# Reading Mutations at a Minibinder Interface

The target is a YCII-related domain-containing protein from Trametes.

Target sequence: MSASAPTLNYYHVYAQDLPDAQRAKHTEAHMAQNTPLIQSGVIKFGGGLLRPESNSSDLDARQSIVGSFIIVQAESIEAVWEILHKEIFYVSGEVWDREKVFVAPVYVPFKEARFE

Starting minibinder sequence: SRKEKEKMMRTLGRLLKALTRSKNGKEYDKALDQIMALLKAKGISKRVRDFVKKRLKGAKGDKPAAVEAALDALIVVAREVGLNAADFYADEFL

Here is the predicted structure of the unmutated complex.
Amino acid sequence: MSASAPTLNYYHVYAQDLPDAQRAKHTEAHMAQNTPLIQSGVIKFGGGLLRPESNSSDLDARQSIVGSFIIVQAESIEAVWEILHKEIFYVSGEVWDREKVFVAPVYVPFKEARFE
Amino acid sequence: SRKEKEKMMRTLGRLLKALTRSKNGKEYDKALDQIMALLKAKGISKRVRDFVKKRLKGAKGDKPAAVEAALDALIVVAREVGLNAADFYADEFL
């Protein structure tokens, strides 16, 4: 471990939406909050979870979103929760069901992922 | 070329931003017309153009809905031209 840098680990965040989630109301703020985290590399990857019958290639796929997932690089699970406690989808109580947000450390066997 | 596609995406982002921040229906319709003209001039498929038009027209008068529709438009157009919408979101759309 370098004296000048902490060890960083990967975490998966799974969040289920409320049945009447107000995503549209909070999308602009959500994206504004997450853009610097994405640009800095704190958020490595993420997206919307779809209903089982929907396909990611559908033009209207975003209308079928029922939750979120993100991959976060951080020092600890507590650091991940510090980020989540500022997240408008969590804090508002109007998008994610706060009782159905789960964080777990993850093992990444493949270094590179490619998406469109 | 990739540079032409990237230029189109930057222009699209700016037009979508203007659309979501329009002050009235006339400004909204003007931005929508400019978006549709851009997509047609750049050879975006009719399938994608029809989806974008429907989404943006349906969101007129509702700013949260317009932001959602604009994100859909950015994503589906970027995908059709083989680019990542994330590369154009922060600098052009926000």
């Amino acid at each position: 471990m370098s004296a000048s840098a902490p060890t960083l680990n990967y975490y998966h965040v799974y969040a289920q939406d409320l049945p009447d989630a107000q995503r549209a109301k909070h999308t602009e703020a959500h994206m504004a909050q997450n853009t610097p985290l994405i640009q800095s590399g704190v958020i490595k990857f993420g997206g919307g979870l779809l209903r089982p019958e929907s396909n990611s290639s559908d033009l209207d796929a975003r209308q079928s979103i029922v939750g979120s997932f993100i991959i976060v690089q951080a020092e600890s699970i507590e650091a991940v929760w510090e980020i989540l406690h500022k997240e408008i989808f969590y804090v508002s109580g109007e998008v994610w069901d706060r009782e159905k947000v789960f964080v777990a450390p993850v093992y990444v066997p493949f270094k590179e992922a490619r998406f469109e | 070329s990739r540079k032409e596609k990237e230029k189109m995406m930057r222009t699209l982002g700016r037009l979508l931003k203007a659309l979501t921040r329009s002050k009235n229906g006339k400004e909204y319709d003007k931005a929508l017309d400019q978006i549709m003209a851009l997509l047609k001039a750049k050879g975006i498929s009719k399938r994608v153009r029809d989806f974008v038009k429907k989404r943006l027209k349906g969101a007129k008068g509702d700013k949260p809905a317009a932001v959602e529709a604009a994100l859909d438009a950015l994503i589906v157009v970027a995908r059709e031209v083989g680019l990542n919408a994330a590369d154009f979101y922060a600098d052009e759309f926000l």

All structures and outcomes here come from computation, and none has been confirmed by experiment.

## Around the target's Met31 and Thr27

What happens when the binder's arginine 10 is changed to lysine and leucine 94 to glutamine? Arg10 has no steady target contact, while Leu94, at the chain's end, rests on the target's Met31.

The pair is predicted to weaken binding, so the starting sequence remains the working design. Lys10 stays off the target, and Gln94 lies against its Ala32 instead of Met31. Neither mutation can be blamed alone.

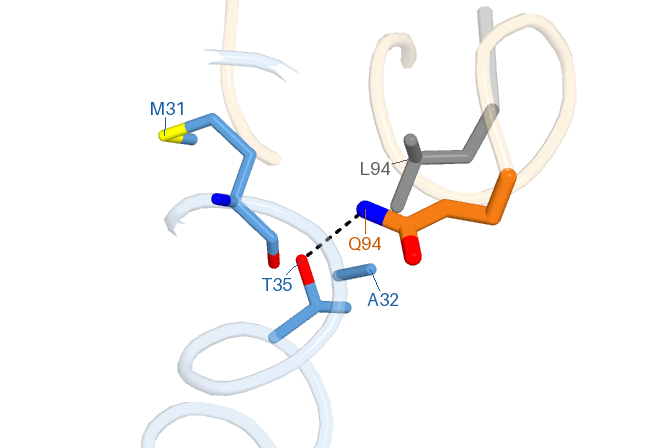
Leucine 94 to glutamine beside the target's Met31, Ala32 and Thr35, with the old side chain gray, the new one orange and target residues blue. The close-ups each come from a single predicted structure, whose polar contacts are dashed; the text counts only contacts that most of the models share.

How does tyrosine 89 to phenylalanine fare? Tyr89, in the binder's fifth helix, sits against the target's Met31.

Binding is predicted to strengthen, and this candidate becomes the working design. Phe89 keeps the same contact. A ring without the polar hydroxyl may better suit methionine's nonpolar side chain.

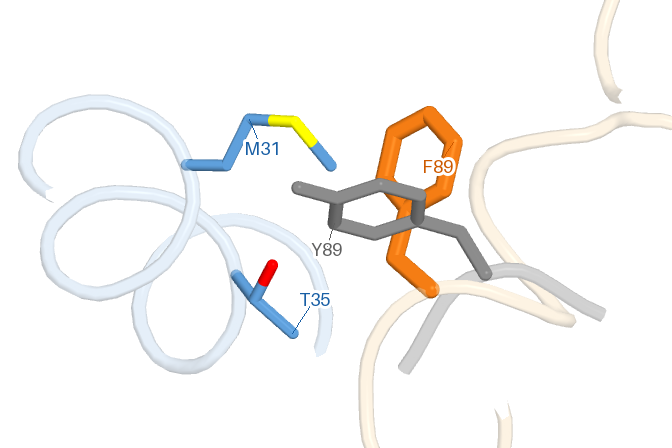
Tyrosine 89 to phenylalanine, with the target's Met31 and Thr35.

What about glutamate 68 to threonine with leucine 94 to phenylalanine? Glu68, in the fourth helix, touches the target's Ala24 and Thr27, hydrogen-bonds to Thr27, and holds Arg62 by a salt bridge and a backbone hydrogen bond. Leu94 touches the target's Met31.

This candidate is predicted to weaken binding and is dropped. Thr68 only grazes its former partners, while Phe94 meets the target's Glu28 and Met31. The lost polar bonds are a likely cause, though the mutations are not separated.

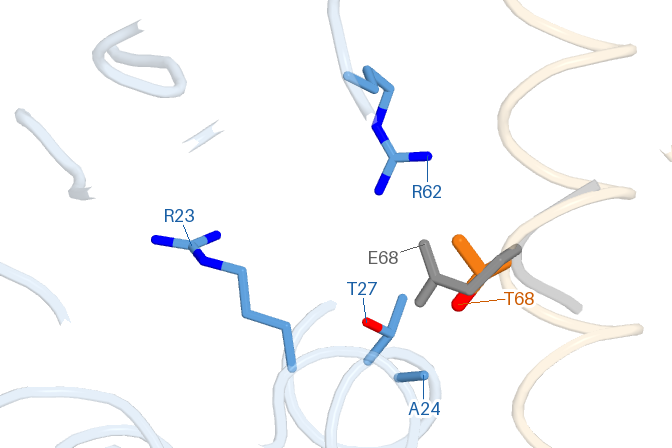
Glutamate 68 to threonine, with the target's Arg23, Ala24, Thr27 and Arg62.

What follows from valine 67 to asparagine plus valine 76 to glycine, both in the fourth helix? Val67 brushes the target's Thr27 and Glu28, and Val76 leans on its Leu59.

Predicted binding weakens, and both valines stay. Asn67 just reaches Glu28, and Gly76 has no steady contact. The binder's Pro64 and Leu71 also lose the target's Ala24 and Met31, respectively. Either mutation could contribute, since both remove nonpolar surface and glycine tends to loosen helices.

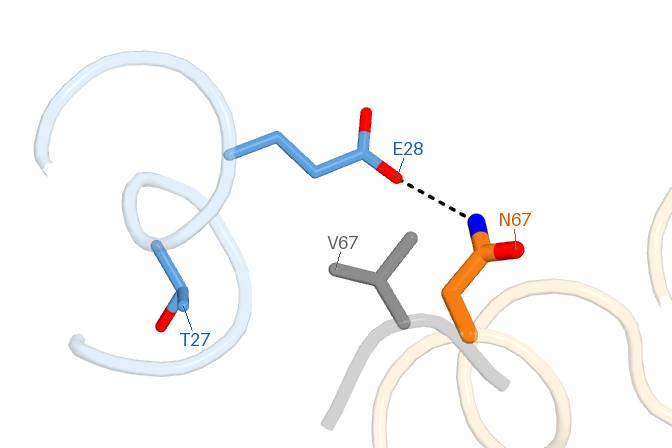
Valine 67 to asparagine, with the target's Thr27 and Glu28.

What does phenylalanine 89 to histidine do? The binder's Phe89 lies on the target's Met31.

It is predicted to weaken binding, so phenylalanine stays. His89 leaves Met31 and only skims the target's Thr35, and the binder's Leu71 loses Met31 too. A smaller, more polar ring probably fits this patch poorly.

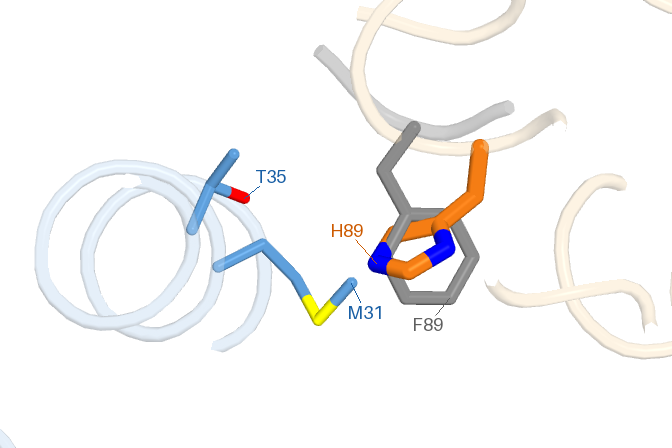
Phenylalanine 89 to histidine, with the target's Met31 and Thr35.

What happens with alanine 86 to serine and leucine 94 to glutamine? Ala86, in the fifth helix, makes no steady contact, and Leu94 touches the target's Met31.

Together they are predicted to strengthen binding greatly, and both enter the working design. Ser86 grazes the target's Ile38, while Gln94 hydrogen-bonds to the backbone of Ala32 and rests on Thr35. The binder's Phe89 now also reaches the target's Thr35 and Ile38, and Val67 settles onto Thr27.

The broader fit may explain the gain, but neither mutation earns sole credit. Gln94 also appeared in the first candidate, alongside Lys10 and Tyr89, so its value may depend on context.

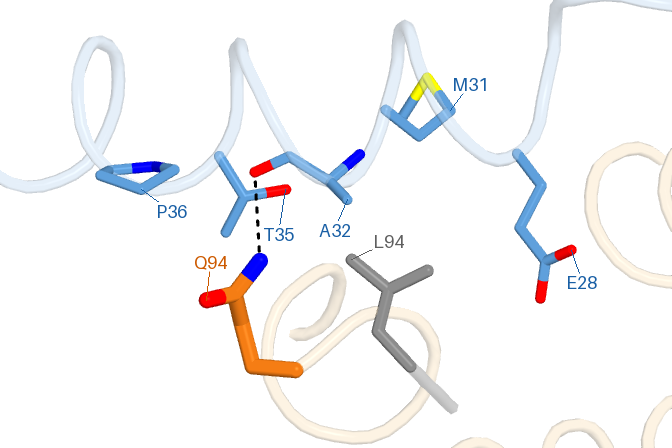
Leucine 94 to glutamine, with the target's Glu28, Met31, Ala32, Thr35 and Pro36.

## Positions off the contact surface

Does leucine 32 to methionine matter? Leu32, in the binder's second helix, has no steady target contact.

Predicted binding is essentially unchanged, and leucine stays. Met32 also makes no lasting contact, as might be expected for a conservative swap outside the interface.

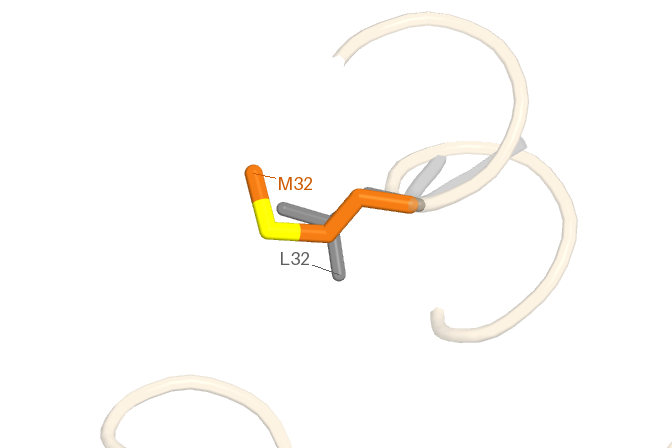
Leucine 32 to methionine, with no target residue near enough to draw.

Does glutamate 92 to methionine matter? Glu92, in the binder's fifth helix, likewise lacks a steady target contact.

This mutation is predicted to strengthen binding and joins the working design. Met92 forms no steady contact either, so contacts do not explain the gain. An indirect effect on the helix carrying Phe89 and Phe93 is possible.

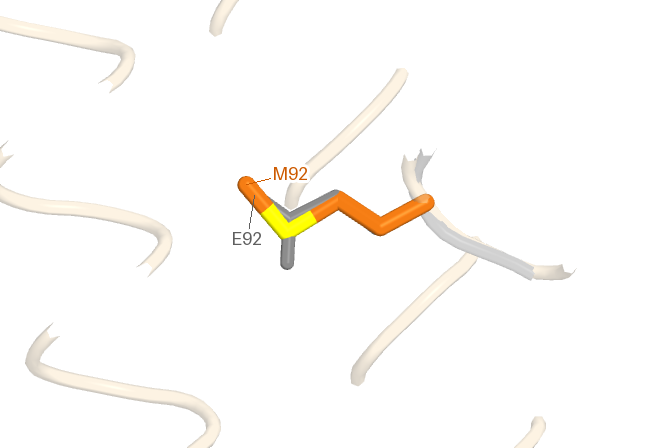
Glutamate 92 to methionine, with no target residue near enough to draw.

## The target's loop and helix contacts

How does arginine 47 to isoleucine fare? Arg47, in the binder's third helix, lies against the target's Leu59.

Predicted binding holds level, and arginine is retained. Ile47 only brushes Leu59, suggesting that close packing from this position is dispensable.

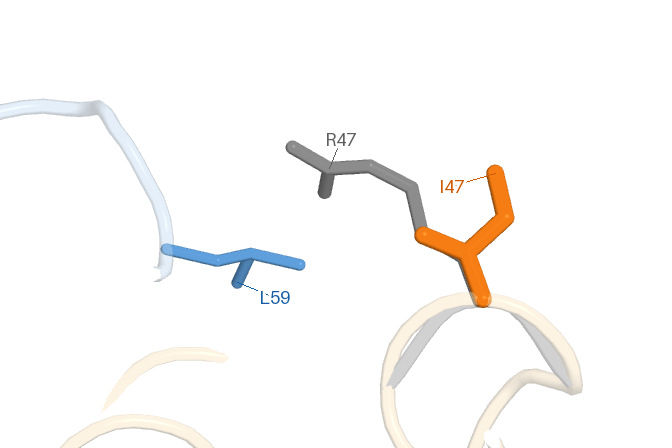
Arginine 47 to isoleucine, with the target's Leu59.

What about arginine 79 to lysine? Arg79, in the fourth helix, hydrogen-bonds to the backbone of the target's Ser56.

The prediction shows no real change in binding, so Arg79 stays. Lys79 keeps the charge but only grazes Ser56, which suggests that the hydrogen bond contributes little.

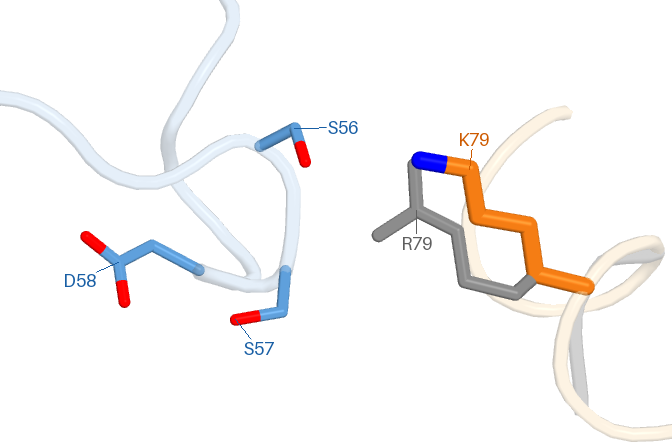
Arginine 79 to lysine, with the target's Ser56, Ser57 and Asp58.

What does phenylalanine 93 to tryptophan do? Phe93, in the fifth helix, presses against the target's Glu28 and Met31.

The mutation is predicted to weaken binding and is set aside. Trp93 keeps both contacts and adds the target's Ala32, so the contacts offer no clear explanation. The larger ring may simply fit less comfortably.

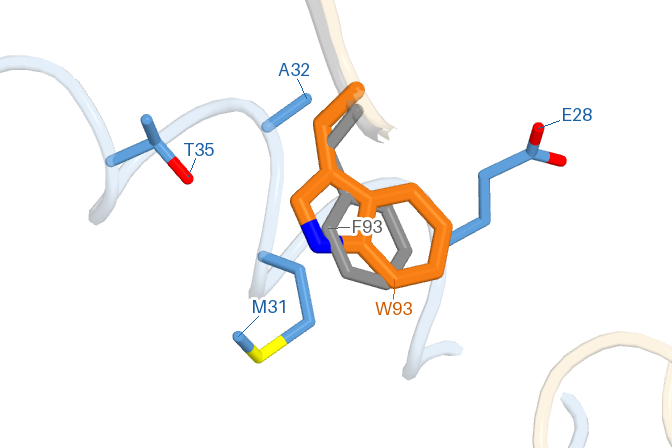
Phenylalanine 93 to tryptophan, with the target's Glu28, Met31, Ala32 and Thr35.

What follows from arginine 79 to serine? The arginine again starts out bonded to the backbone of the target's Ser56.

Binding is predicted to stay much the same, and the working design stands. Ser79 has no steady target contact. Taken with lysine, this suggests that neither the bond nor the charge is essential.

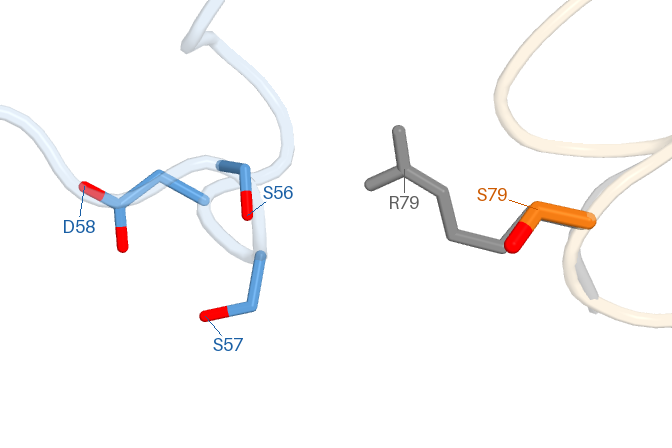
Arginine 79 to serine, with the target's Ser56, Ser57 and Asp58.

How does proline 64 to serine fare? Pro64, early in the fourth helix, rests on the target's Ala24.

It makes no appreciable difference to predicted binding and is not adopted. Ser64 still touches Ala24, so another small side chain apparently serves as well.

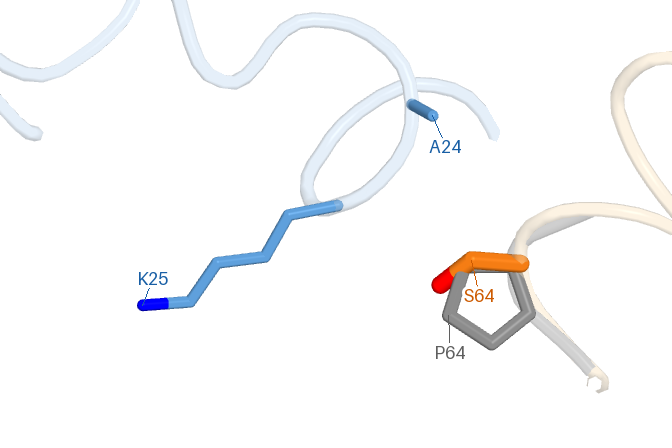
Proline 64 to serine, with the target's Ala24 and Lys25.

## Around the target's Met31, Arg62 and Glu28

What happens with leucine 71 to glutamine? Leu71, in the fourth helix, touches the target's Met31 and Arg62.

Weaker binding is predicted, so leucine stays. Gln71 still touches Met31 and hydrogen-bonds to Arg62, but its surroundings shift. The binder's Glu68 gains packing on Arg62 and a bond to the target's Ala24 backbone, yet loses its own backbone bond to Arg62. The binder's Arg79 loses its bond to Ser56, Phe93 leaves Glu28, and Arg55 approaches the like-charged Arg62. A polar group here seems to disturb more than it adds.

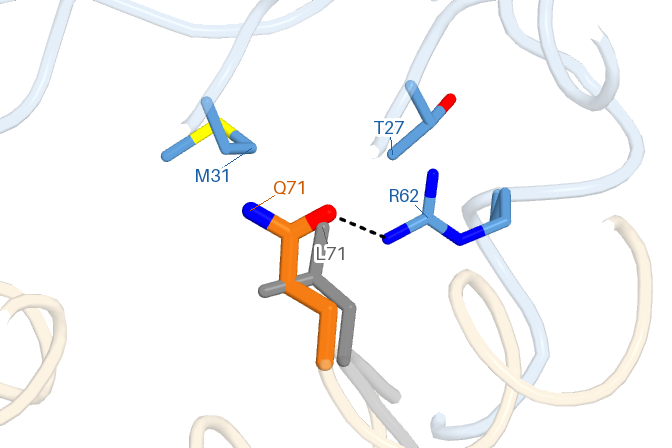
Leucine 71 to glutamine, with the target's Thr27, Met31 and Arg62.

What about phenylalanine 89 to isoleucine with glutamine 94 to methionine? Phe89 spans the target's Met31, Thr35 and Ile38. Gln94 hydrogen-bonds to the target's Ala32 backbone and touches Thr35 and Pro36.

This pair is predicted to weaken binding sharply and is discarded. Ile89 reaches only Met31, while Met94 keeps Thr35 and Pro36 but lacks the hydrogen bond. Both losses plausibly matter, in unknown proportions.

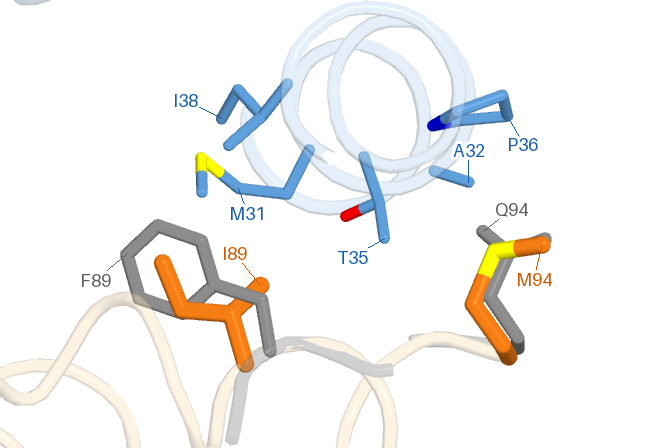
Phenylalanine 89 to isoleucine and glutamine 94 to methionine, with the target's Met31, Ala32, Thr35, Pro36 and Ile38.

What does leucine 71 to glutamate do? The leucine lies against the target's Met31 and positively charged Arg62.

Binding is predicted to weaken, and Leu71 remains. Glu71 keeps both contacts and adds a salt bridge to Arg62. However, the binder's Glu68, though now packed against Arg62, loses its backbone bond to it and its hold on the target's Thr27. The binder's Arg55 again nears Arg62. As with glutamine, a new polar bond apparently fails to offset the disruption nearby.

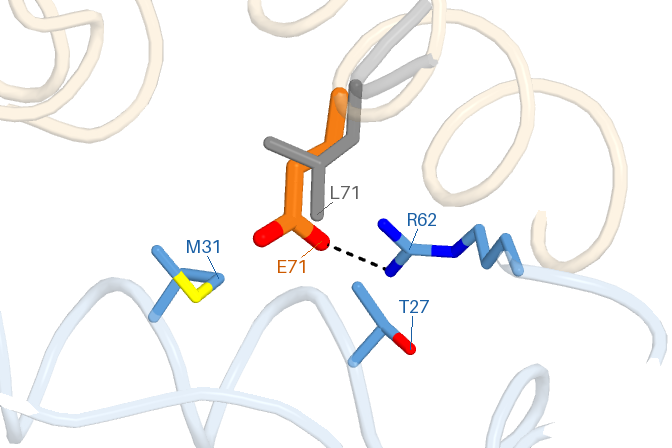
Leucine 71 to glutamate, with the target's Thr27, Met31 and Arg62.

How does glutamate 68 to glutamine fare? Glu68 touches the target's Ala24, hydrogen-bonds to Thr27, and holds Arg62 through a salt bridge and a backbone bond.

Predicted binding is about the same, and glutamate is kept. Gln68 replaces the salt bridge with a hydrogen bond and preserves the rest. Considering the earlier threonine candidate, reach and hydrogen bonding seem more important than charge.

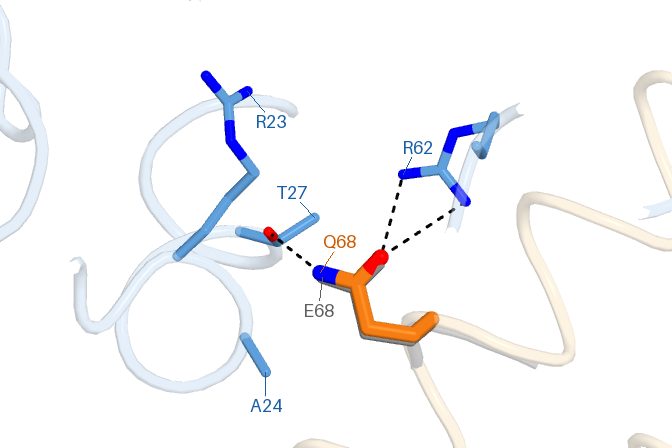
Glutamate 68 to glutamine, with the target's Arg23, Ala24, Thr27 and Arg62.

What follows from lysine 5 to aspartate with arginine 21 to lysine, both in the first helix? Lys5 has no steady contact, and Arg21 forms a salt bridge with the target's Glu28.

The pair leaves predicted binding where it was, and neither is carried forward. Asp5 stays off the target and Lys21 preserves the bridge, so little changes at the interface.

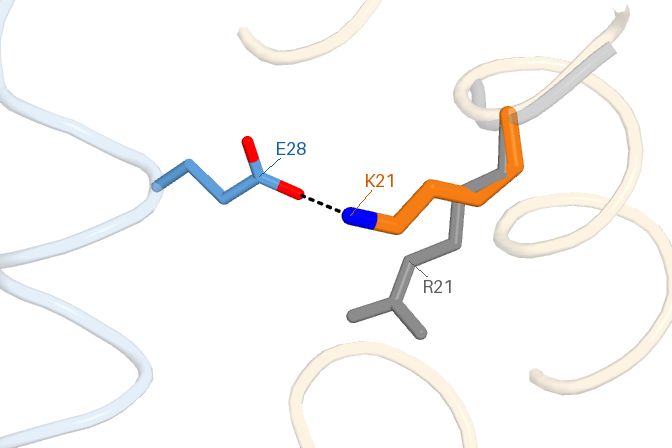
Arginine 21 to lysine, with the target's Glu28.

What happens with arginine 21 to asparagine? The arginine starts out paired with the target's Glu28.

No meaningful shift in binding is predicted, and Arg21 stays. Asn21 merely brushes Glu28, so the salt bridge appears dispensable.

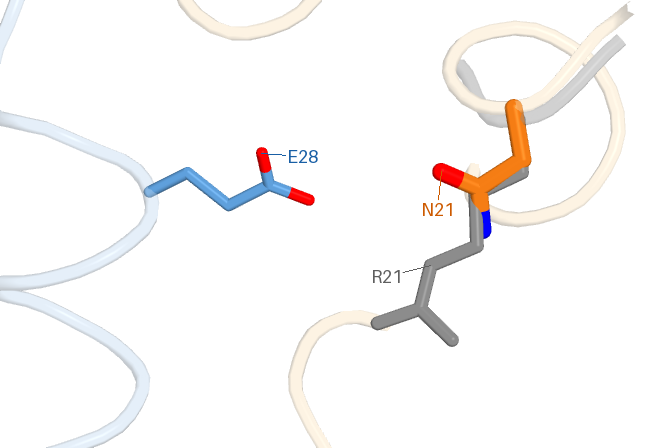
Arginine 21 to asparagine, with the target's Glu28.

## What this target wants from a binder

The best design carries alanine 86 to serine, tyrosine 89 to phenylalanine, glutamate 92 to methionine and leucine 94 to glutamine. It is predicted to bind far more strongly than the start, with a confidently modelled interface.

Final sequence: SRKEKEKMMRTLGRLLKALTRSKNGKEYDKALDQIMALLKAKGISKRVRDFVKKRLKGAKGDKPAAVEAALDALIVVAREVGLNASDFFADMFQ

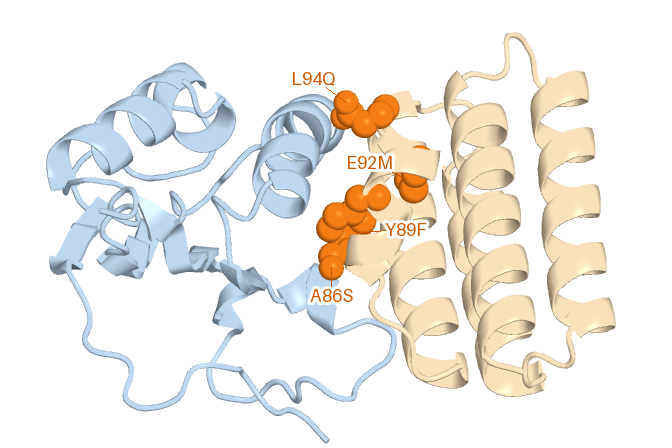
The final complex, with the target pale blue, the binder pale orange and side chains that differ from the start as orange spheres.

The predictions favor nonpolar cover for the target's Met31, supplied by the binder's Leu71, Phe89 and Phe93. They support Ser86 and Gln94 as a pair, with glutamine bonding to the target's Ala32 backbone, and Met92 for reasons that remain unclear.

At binder position 68, they favor a long polar side chain, glutamate or glutamine, linking the target's Thr27 and Arg62. Val67 and Val76 appear worth keeping, though they were only changed together. The binder's Asp72 pairs with the target's Arg62, and Phe51 rests on Leu59 and Asp60, but neither was varied. Binder positions 21, 47, 64 and 79 tolerate the substitutions tried.

The predictions argue against polar residues at 71, tyrosine or histidine at 89 and tryptophan at 93. Threonine at 68 and isoleucine at 89 also look unfavorable, although each came with a second mutation.